The target is a transposase family protein from Pseudomonadota, possibly just one domain of it.

Target sequence: MTAKVFEAALGIGAPWSVGAVEFDEATEVLTVPVDFKPGTRFKVSGQEELHPVHDTVVKTYRHLNFFQHECYLKVRTPRVKLGDGSVRLVEPDFAGRLSGFTLLFEALVLMLSQQMPFAAVARIVGESAYRCMQVCNR

Starting minibinder: MTREEFIELAKKAHEKFAGGDEEILKRILKKIEELTDEEIEALGKAYERLSKIFGKDIVEGMILSLLI

Folding the sequences together gives this model.
């Protein structure tokens, strides 16, 4: 499966790109590395000024299964230094509100839970019922 | 959406993202057989609403992911 398929399915575009997809043969879990073009300048939410990258942290987000495999995005996430000296994390558009989930994953869980019990949601999305409940409880 | 409409949606997503792989298609169709009509209706509603927010291609990929 090519990186272009993951980019299209996740809505990932410049400056972000998907690297070589990693498959763990023991767990059969897919990890989709997401990175940004070197030299990219970012803005933080609510501001228009672009800043150079100060440093990065890796953040991991559970996404919906890709084929039969659990799928996680491993995102090299930039932090920028603002004019007041504070350092802020630049959240990608696909990040969910609950730490550790993509926005699409959260949206689907919320919609299904209005129509079926958490056990059925869990079976459909491939996540524990407890985790699905946490998404809905915020 | 009807079960037949959902199958067509899944086939389109399969062709787009899995290139028409026959083994993957068989698994998709078997998975759809395991869903109740109520579950398919809920997934169809999610498809329609989320497509307006995230775009059709992203949500088609979502549907494929759920069926494999």
């Amino acid at each position: 499966m090519t990186a272009k398929v993951f980019e299209a399915a996740l809505g990932i575009g410049a400056p972000w790109s998907v690297g070589a997809v990693e498959f763990d043969e023991a767990t059969e879990v897919l990890t989709v590395p997401v990175d940004f073009k070197p030299g990219t300048r970012f803005k933080v939410s609510g501001q228009e000024e672009l800043h150079p990258v100060h440093d990065t942290v890796v953040k991991t987000y559970r996404h919906l299964n890709f084929f039969q495999h659990e799928c996680y995005l491993k995102v090299r996430t930039p932090r920028v230094k603002l004019g007041d000296g504070s350092v802020r994390l630049v959240e990608p558009d696909f990040a969910g509100r609950l730490s550790g989930f993509t926005l699409l994953f959260e949206a689907l869980v919320l919609m299904l839970s209005q129509q079926m019990p958490f056990a059925a949601v869990a079976r459909i999305v491939g996540e524990s019922a407890y985790r699905c409940m946490q998404v809905c409880n915020r | 959406m009807t079960r037949e409409e959902f199958i067509e949606l899944a086939k389109k997503a399969h062709e787009k993202f899995a290139g028409g792989d026959e083994e993957i298609l068989k698994r998709i169709l078997k998975k759809i057989e395991e869903l109740t009509d109520e579950e398919i209706e809920a997934l169809g509603k999610a498809y329609e609403r989320l497509s307006k927010i995230f775009g059709k291609d992203i949500v088609e990929g979502m549907i494929l992911s759920l069926l494999i």

All structures here are modeled rather than measured, so read every effect on binding as a prediction.

The first candidate is K45Q/I58T, and predicted binding is essentially unchanged. Binder position 45 only grazes the target's Met111 and Gln115, as either lysine or glutamine. Thr58 stays against target Gly11 and trades isoleucine's contact with Ala9 for a hydrogen bond to the backbone of Ala8, possibly an even exchange. The starting design remains the template, the best design so far on which new swaps are made.

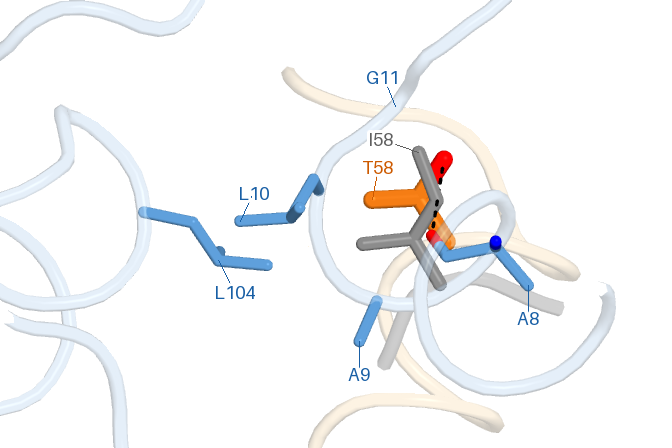
I58T near target Ala8, Ala9 and Gly11, with the old side chain in gray, the new one in orange and target residues in blue. Dashes in these pictures mark polar contacts in a single prediction; only those that persist from model to model count as bonds in the text.

A18F/A46W/M62F is disfavored by the calculation, which cannot place this binder reliably. In the template, Ala18 touches target Phe67, Ala46 lies just within reach of Leu108 and Met111, and Met62 rests among Leu64, Leu104 and Leu108. Adding aromatic rings at all these positions may crowd the interface, though no single swap can be blamed.

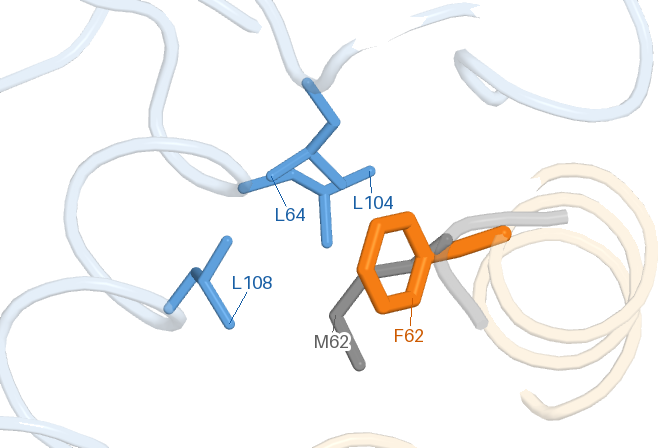
M62F among target Leu64, Leu104 and Leu108.

With E39I/A46K, predicted binding is reduced and the docking becomes uncertain. The binder's Glu39 lies against target Met116 and Ile124 and forms a salt bridge with Arg123, which isoleucine cannot do. Lys46 would also bring a charge close to the target's nonpolar Leu108 and Met111. Either could be costly.

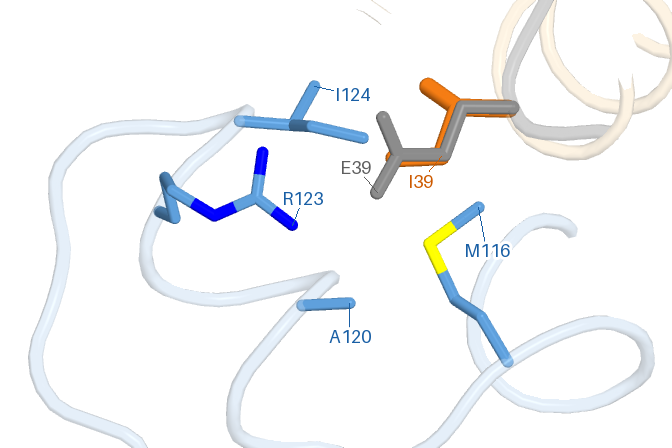
E39I overlaid on the template's pose, near target Met116, Arg123 and Ile124.

I63F/S65F is predicted to strengthen binding. The binder's Ser65 had hydrogen-bonded to the backbone of target Asn65, whereas Phe65 nestles against the target's Phe6, Ala9 and Phe66. Burying a ring in this aromatic patch plausibly outweighs the lost bond. Binder position 63 has no consistent contact before or after, although its contribution can't be separated out.

Elsewhere, the binder's Arg27, Arg49 and Leu50 pick up target Phe67, Gln114 and Ala107, respectively, while Glu39 loses touch with Met116. This candidate becomes the template.

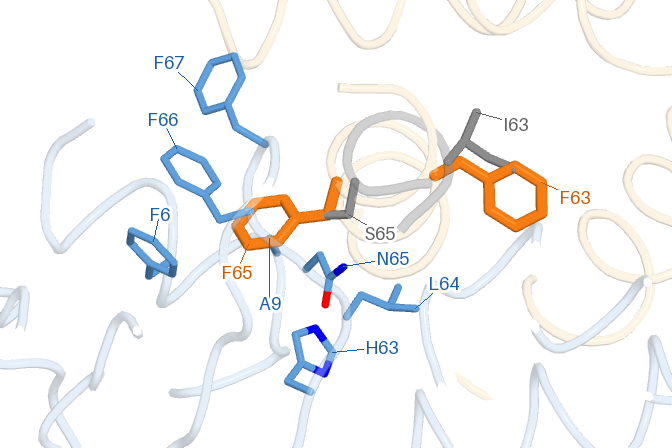
S65F and I63F, with target Phe6, Ala9, Asn65 and Phe66.

D57E/M62Y is less likely to bind, by the model, and yields no dependable complex. The binder's Asp57 has no regular partner on the target, while Tyr62 replaces a flexible methionine among the target's leucines with a rigid ring. That could be an awkward fit in this template, but there are no new contacts to check.

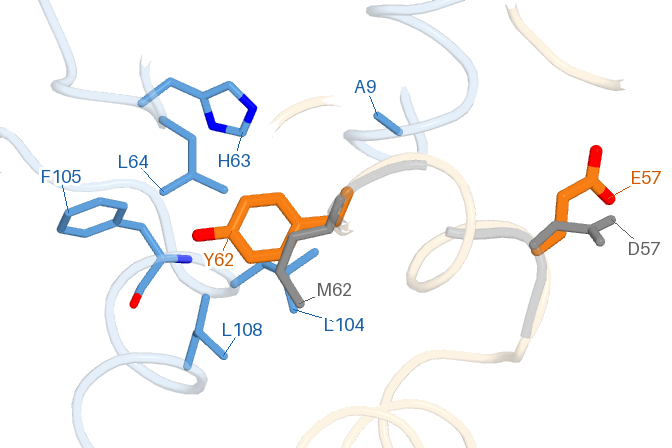
M62Y and D57E, with target Leu64, Leu104 and Leu108.

For I40V/M62Y, predicted binding is sharply reduced, again without a settled docking. The binder's Ile40 makes no lasting target contact, so trimming it might affect the binder's own core instead. Tyr62 is common to this candidate and the previous one, though neither tests it alone.

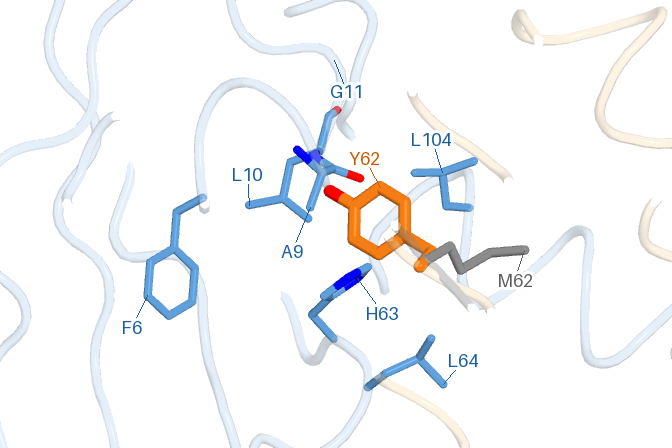
M62Y overlaid on the template's pose, near target Ala9, His63, Leu64 and Leu104.

K52E/G61A/M62Y is strongly favored by the calculation. The binder's Tyr62 keeps methionine's contacts with target Leu64 and Leu104, gives up Leu108, and reaches His63 and Phe105. Where Gly61 only brushed target Ala9, Ala61 sits against both Ala8 and Ala9. Binder position 52 stays clear of the target. Nearby, the binder's Phe17 gains target Ala8, Leu50 gains Leu104 and Glu39 recovers Met116, while Arg49 loses its hydrogen bond to Gln114 and Ile58 leaves Leu104.

So the tyrosine's effect seems to depend on context. Alanine favors a helix more than glycine does and fills a little space, which may help seat the neighboring ring, but a role for K52E can't be excluded. All three swaps enter the template.

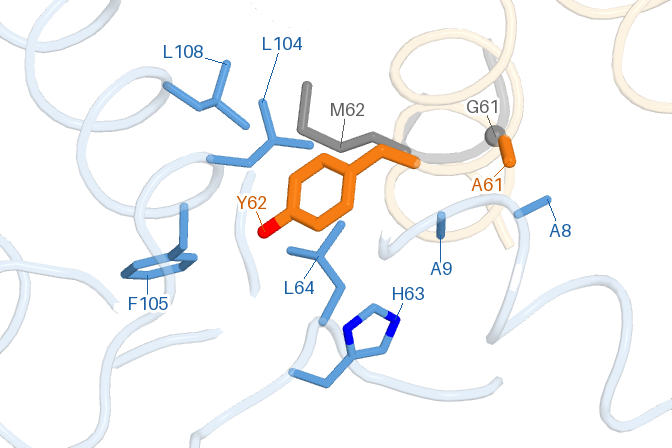
M62Y and G61A, with target Ala8, Ala9, His63, Leu64, Leu104 and Phe105.

I24L/A46L/L64Q is predicted to weaken binding greatly, leaving the binder's position unresolved. In the template, Ile24 touches target Phe67, Ala46 now sits directly against Met111, and the binder's Leu64 skims Val5. Leucine may be too big for position 46, and a polar Gln64 could unsettle the binder's own packing.

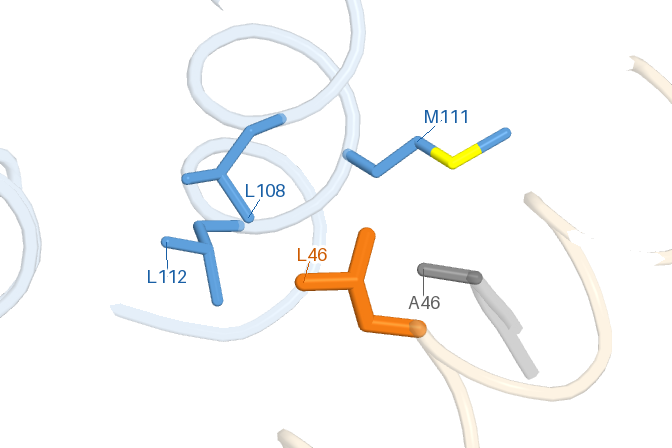
A46L beside target Leu108, Met111 and Leu112.

R27K/F65L is disfavored by the calculation. Lys27 fails to hold arginine's contact with target Phe67. The template's Phe65 by now spans the target's Val5, Phe6, Ala9, His63, Leu64 and Phe66. Leu65 gains Phe67 but lets go of Ala9, His63 and Leu64. This suggests that a broad ring fills the site better, although the lysine may share the cost.

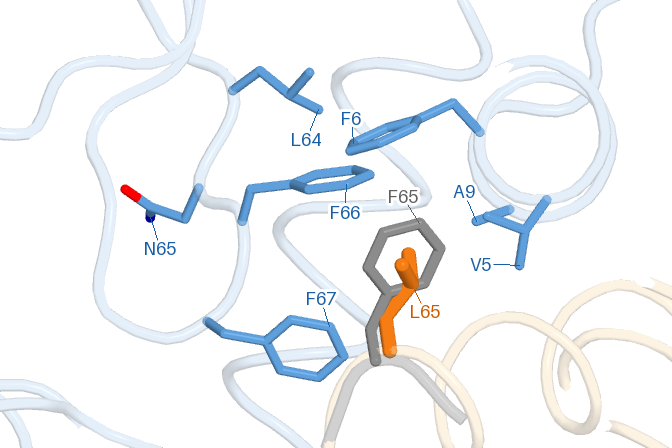
F65L among target Val5, Phe6, Ala9, Leu64, Phe66 and Phe67.

I58P/Y62H is much less likely to bind, by the model. The binder's His62 hydrogen-bonds to target His63 and the backbone of Ala9, and touches Leu10, Leu64 and Leu104, but it loses tyrosine's contact with Phe105. Pro58 shifts from target Gly11 to Ala9. The binder's Phe65 gains target Phe67, while Phe17, Arg27 and Leu50 lose Val5, Phe67 and Leu104, respectively.

Proline may distort the binder's fourth helix, and histidine may be too polar for these surroundings. Either way, the new hydrogen bonds do not make up the difference.

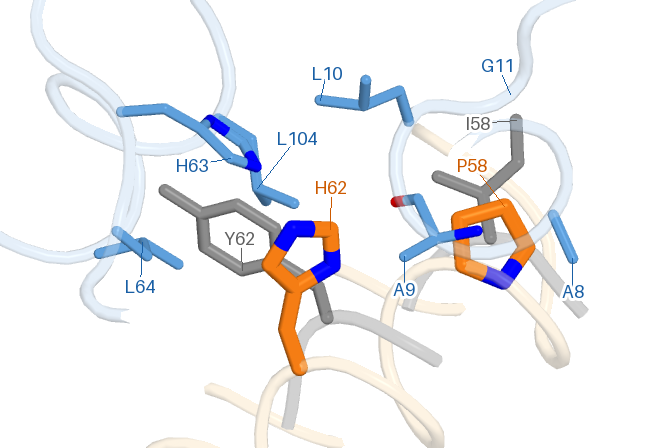
Y62H and I58P, with target Ala9, Leu10, Gly11, His63 and Leu104.

Predicted binding drops steeply with E39R/R49V/A61P, and no reliable arrangement emerges. The binder's Arg39 would face target Arg123 with a like charge in place of the salt bridge. Val49 offers less reach toward target Met111, and Pro61 puts a helix breaker where alanine met the target's Ala8 and Ala9. Any of these could be responsible.

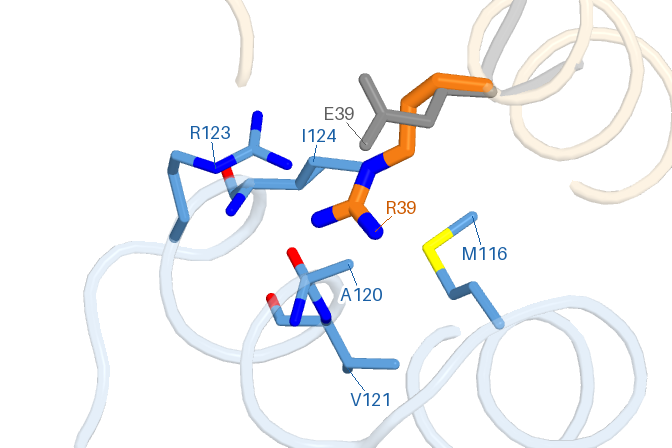
E39R overlaid on the template's pose, near target Met116, Arg123 and Ile124.

With A18F/R49K, predicted binding is improved. The binder's Lys49 leans on target Met111 just as arginine did, and Phe18 has no persistent target contact, where alanine had grazed Met1. The contacts don't explain the gain. Both swaps are carried into the template.

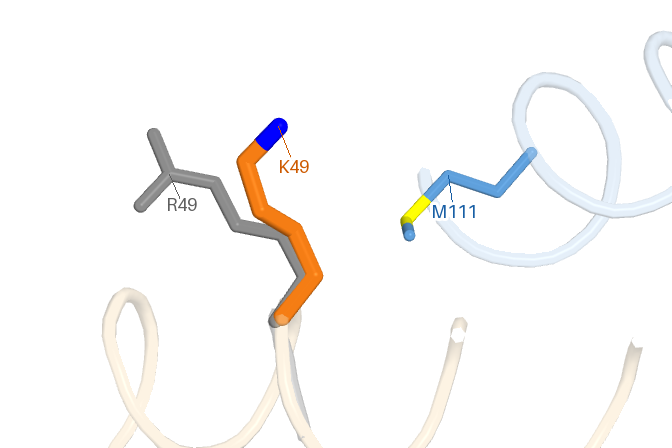
R49K beside target Met111.

A13I/L35D is heavily disfavored by the calculation, with no clear binding mode. The binder's Leu35 is a loop residue that covers target Ile124, and aspartate would put a charge against that hydrophobic side chain. The binder's Ala13 is not a regular contact, so any harm from isoleucine there would probably be indirect.

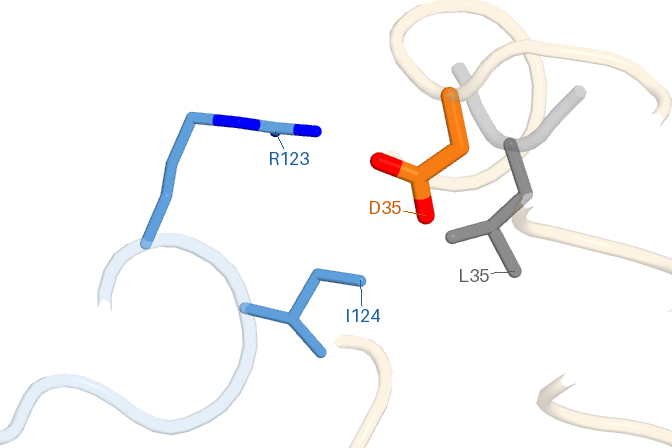
L35D near target Arg123 and Ile124.

R27K/F54K is predicted to weaken binding considerably, and the model cannot settle on a complex. The binder's Phe54 covers target Leu103, Leu104 and Ala107, a greasy surface poorly suited to lysine's charge. R27K again puts the contact with target Phe67 at risk, so the loss can't be assigned to position 54 alone.

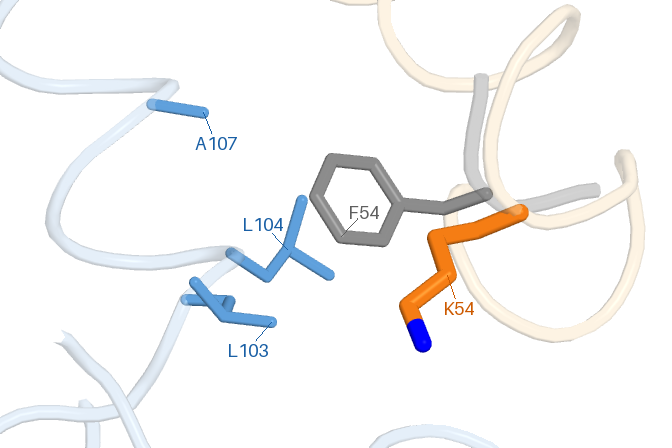
F54K overlaid on the template's pose, beside target Leu103, Leu104 and Ala107.

By the model, A46V/A61E/L66F is far less likely to bind, and its placement is uncertain. The binder's Leu66 fits among target Leu64, Leu108, Ile124 and Val125, where a ring may be too bulky. The other swaps replace closely packed alanines, adding a branch against target Met111 and a charge against Ala8 and Ala9.

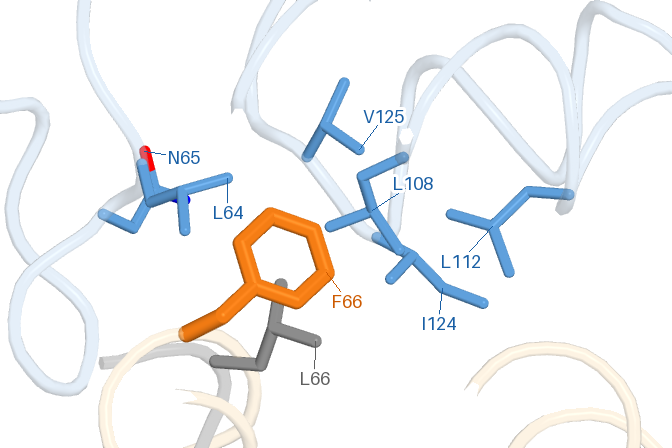
L66F among target Leu64, Leu108, Ile124 and Val125.

I58L/L66V/I68H leaves predicted binding greatly reduced, without a trustworthy docking. The binder's Val66 may be too short for the pocket leucine filled. His68 makes the binder's end more polar where isoleucine met target Phe66 and Phe67, and Leu58 changes the shape presented to Gly11. These effects can't be untangled.

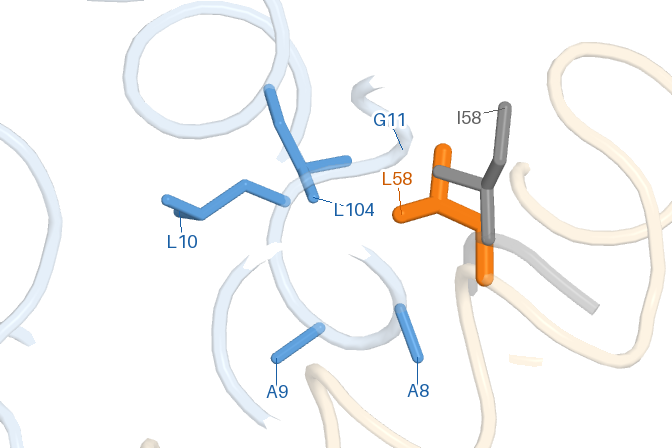
I58L near target Ala9, Gly11 and Leu104.

L43Y/A46L/F63A is strongly disfavored by the calculation and also fails to dock convincingly. In the template, Leu43 meets target Leu112, Ala46 meets Met111, and Phe63 has come to touch Leu108. The swaps add bulk at the first two positions and remove it at the third, which probably spoils the fit along this target helix.

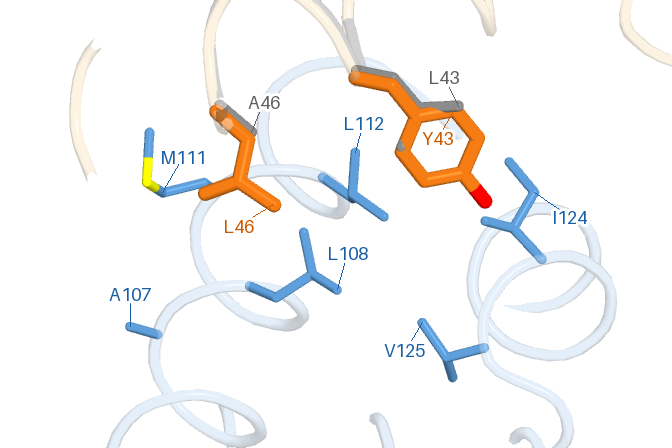
A46L and L43Y overlaid on the template's pose, near target Leu108, Met111 and Leu112.

The best design overall is therefore the template reached with A18F/R49K, which carries A18F/R49K/K52E/G61A/M62Y/I63F/S65F relative to the start. Its predicted binding is greatly improved, and its interface is modeled with confidence.

Final minibinder: MTREEFIELAKKAHEKFFGGDEEILKRILKKIEELTDEEIEALGKAYEKLSEIFGKDIVEAYFLFLLI

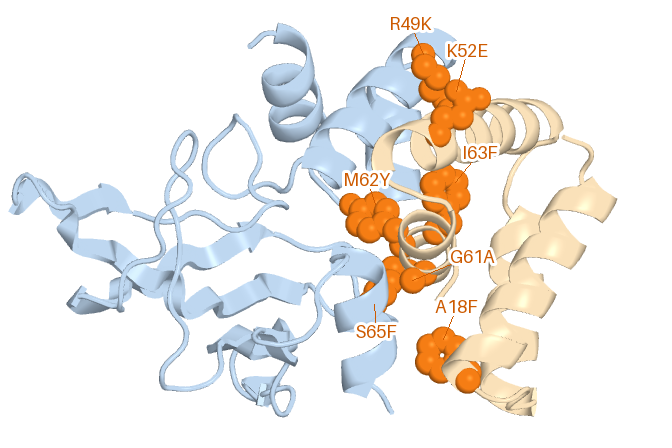
The final complex, with the target in pale blue, the binder in pale orange and side chains that differ from the start as orange spheres.

For this target, the predictions favor a mostly hydrophobic face built from the binder's third and fourth helices. They favor phenylalanine at binder position 65, against the patch around target Phe6 and Phe66. They also favor Tyr62 in the company of Ala61 and Glu52. In the final model, that tyrosine touches target Ala9, His63, Leu64 and Leu104 and hydrogen-bonds to the backbone of Phe105.

The binder's Leu43, Leu50, Phe54 and Phe63 cover the target helix from Leu103 to Leu112, with medium-sized Leu66 in the adjoining pocket and Leu35 on Ile124. At the edges, the preferred designs keep binder Glu39 paired with target Arg123, and Ile24, Arg27 and Ile68 around target Phe67.

The models argue against anything larger than alanine at binder position 46, proline in the fourth helix, charges at binder positions 35, 54 and 61, resizing Leu66, and removing the acid at 39. These changes were all made alongside other swaps, so each is an inference from the pattern rather than an isolated effect.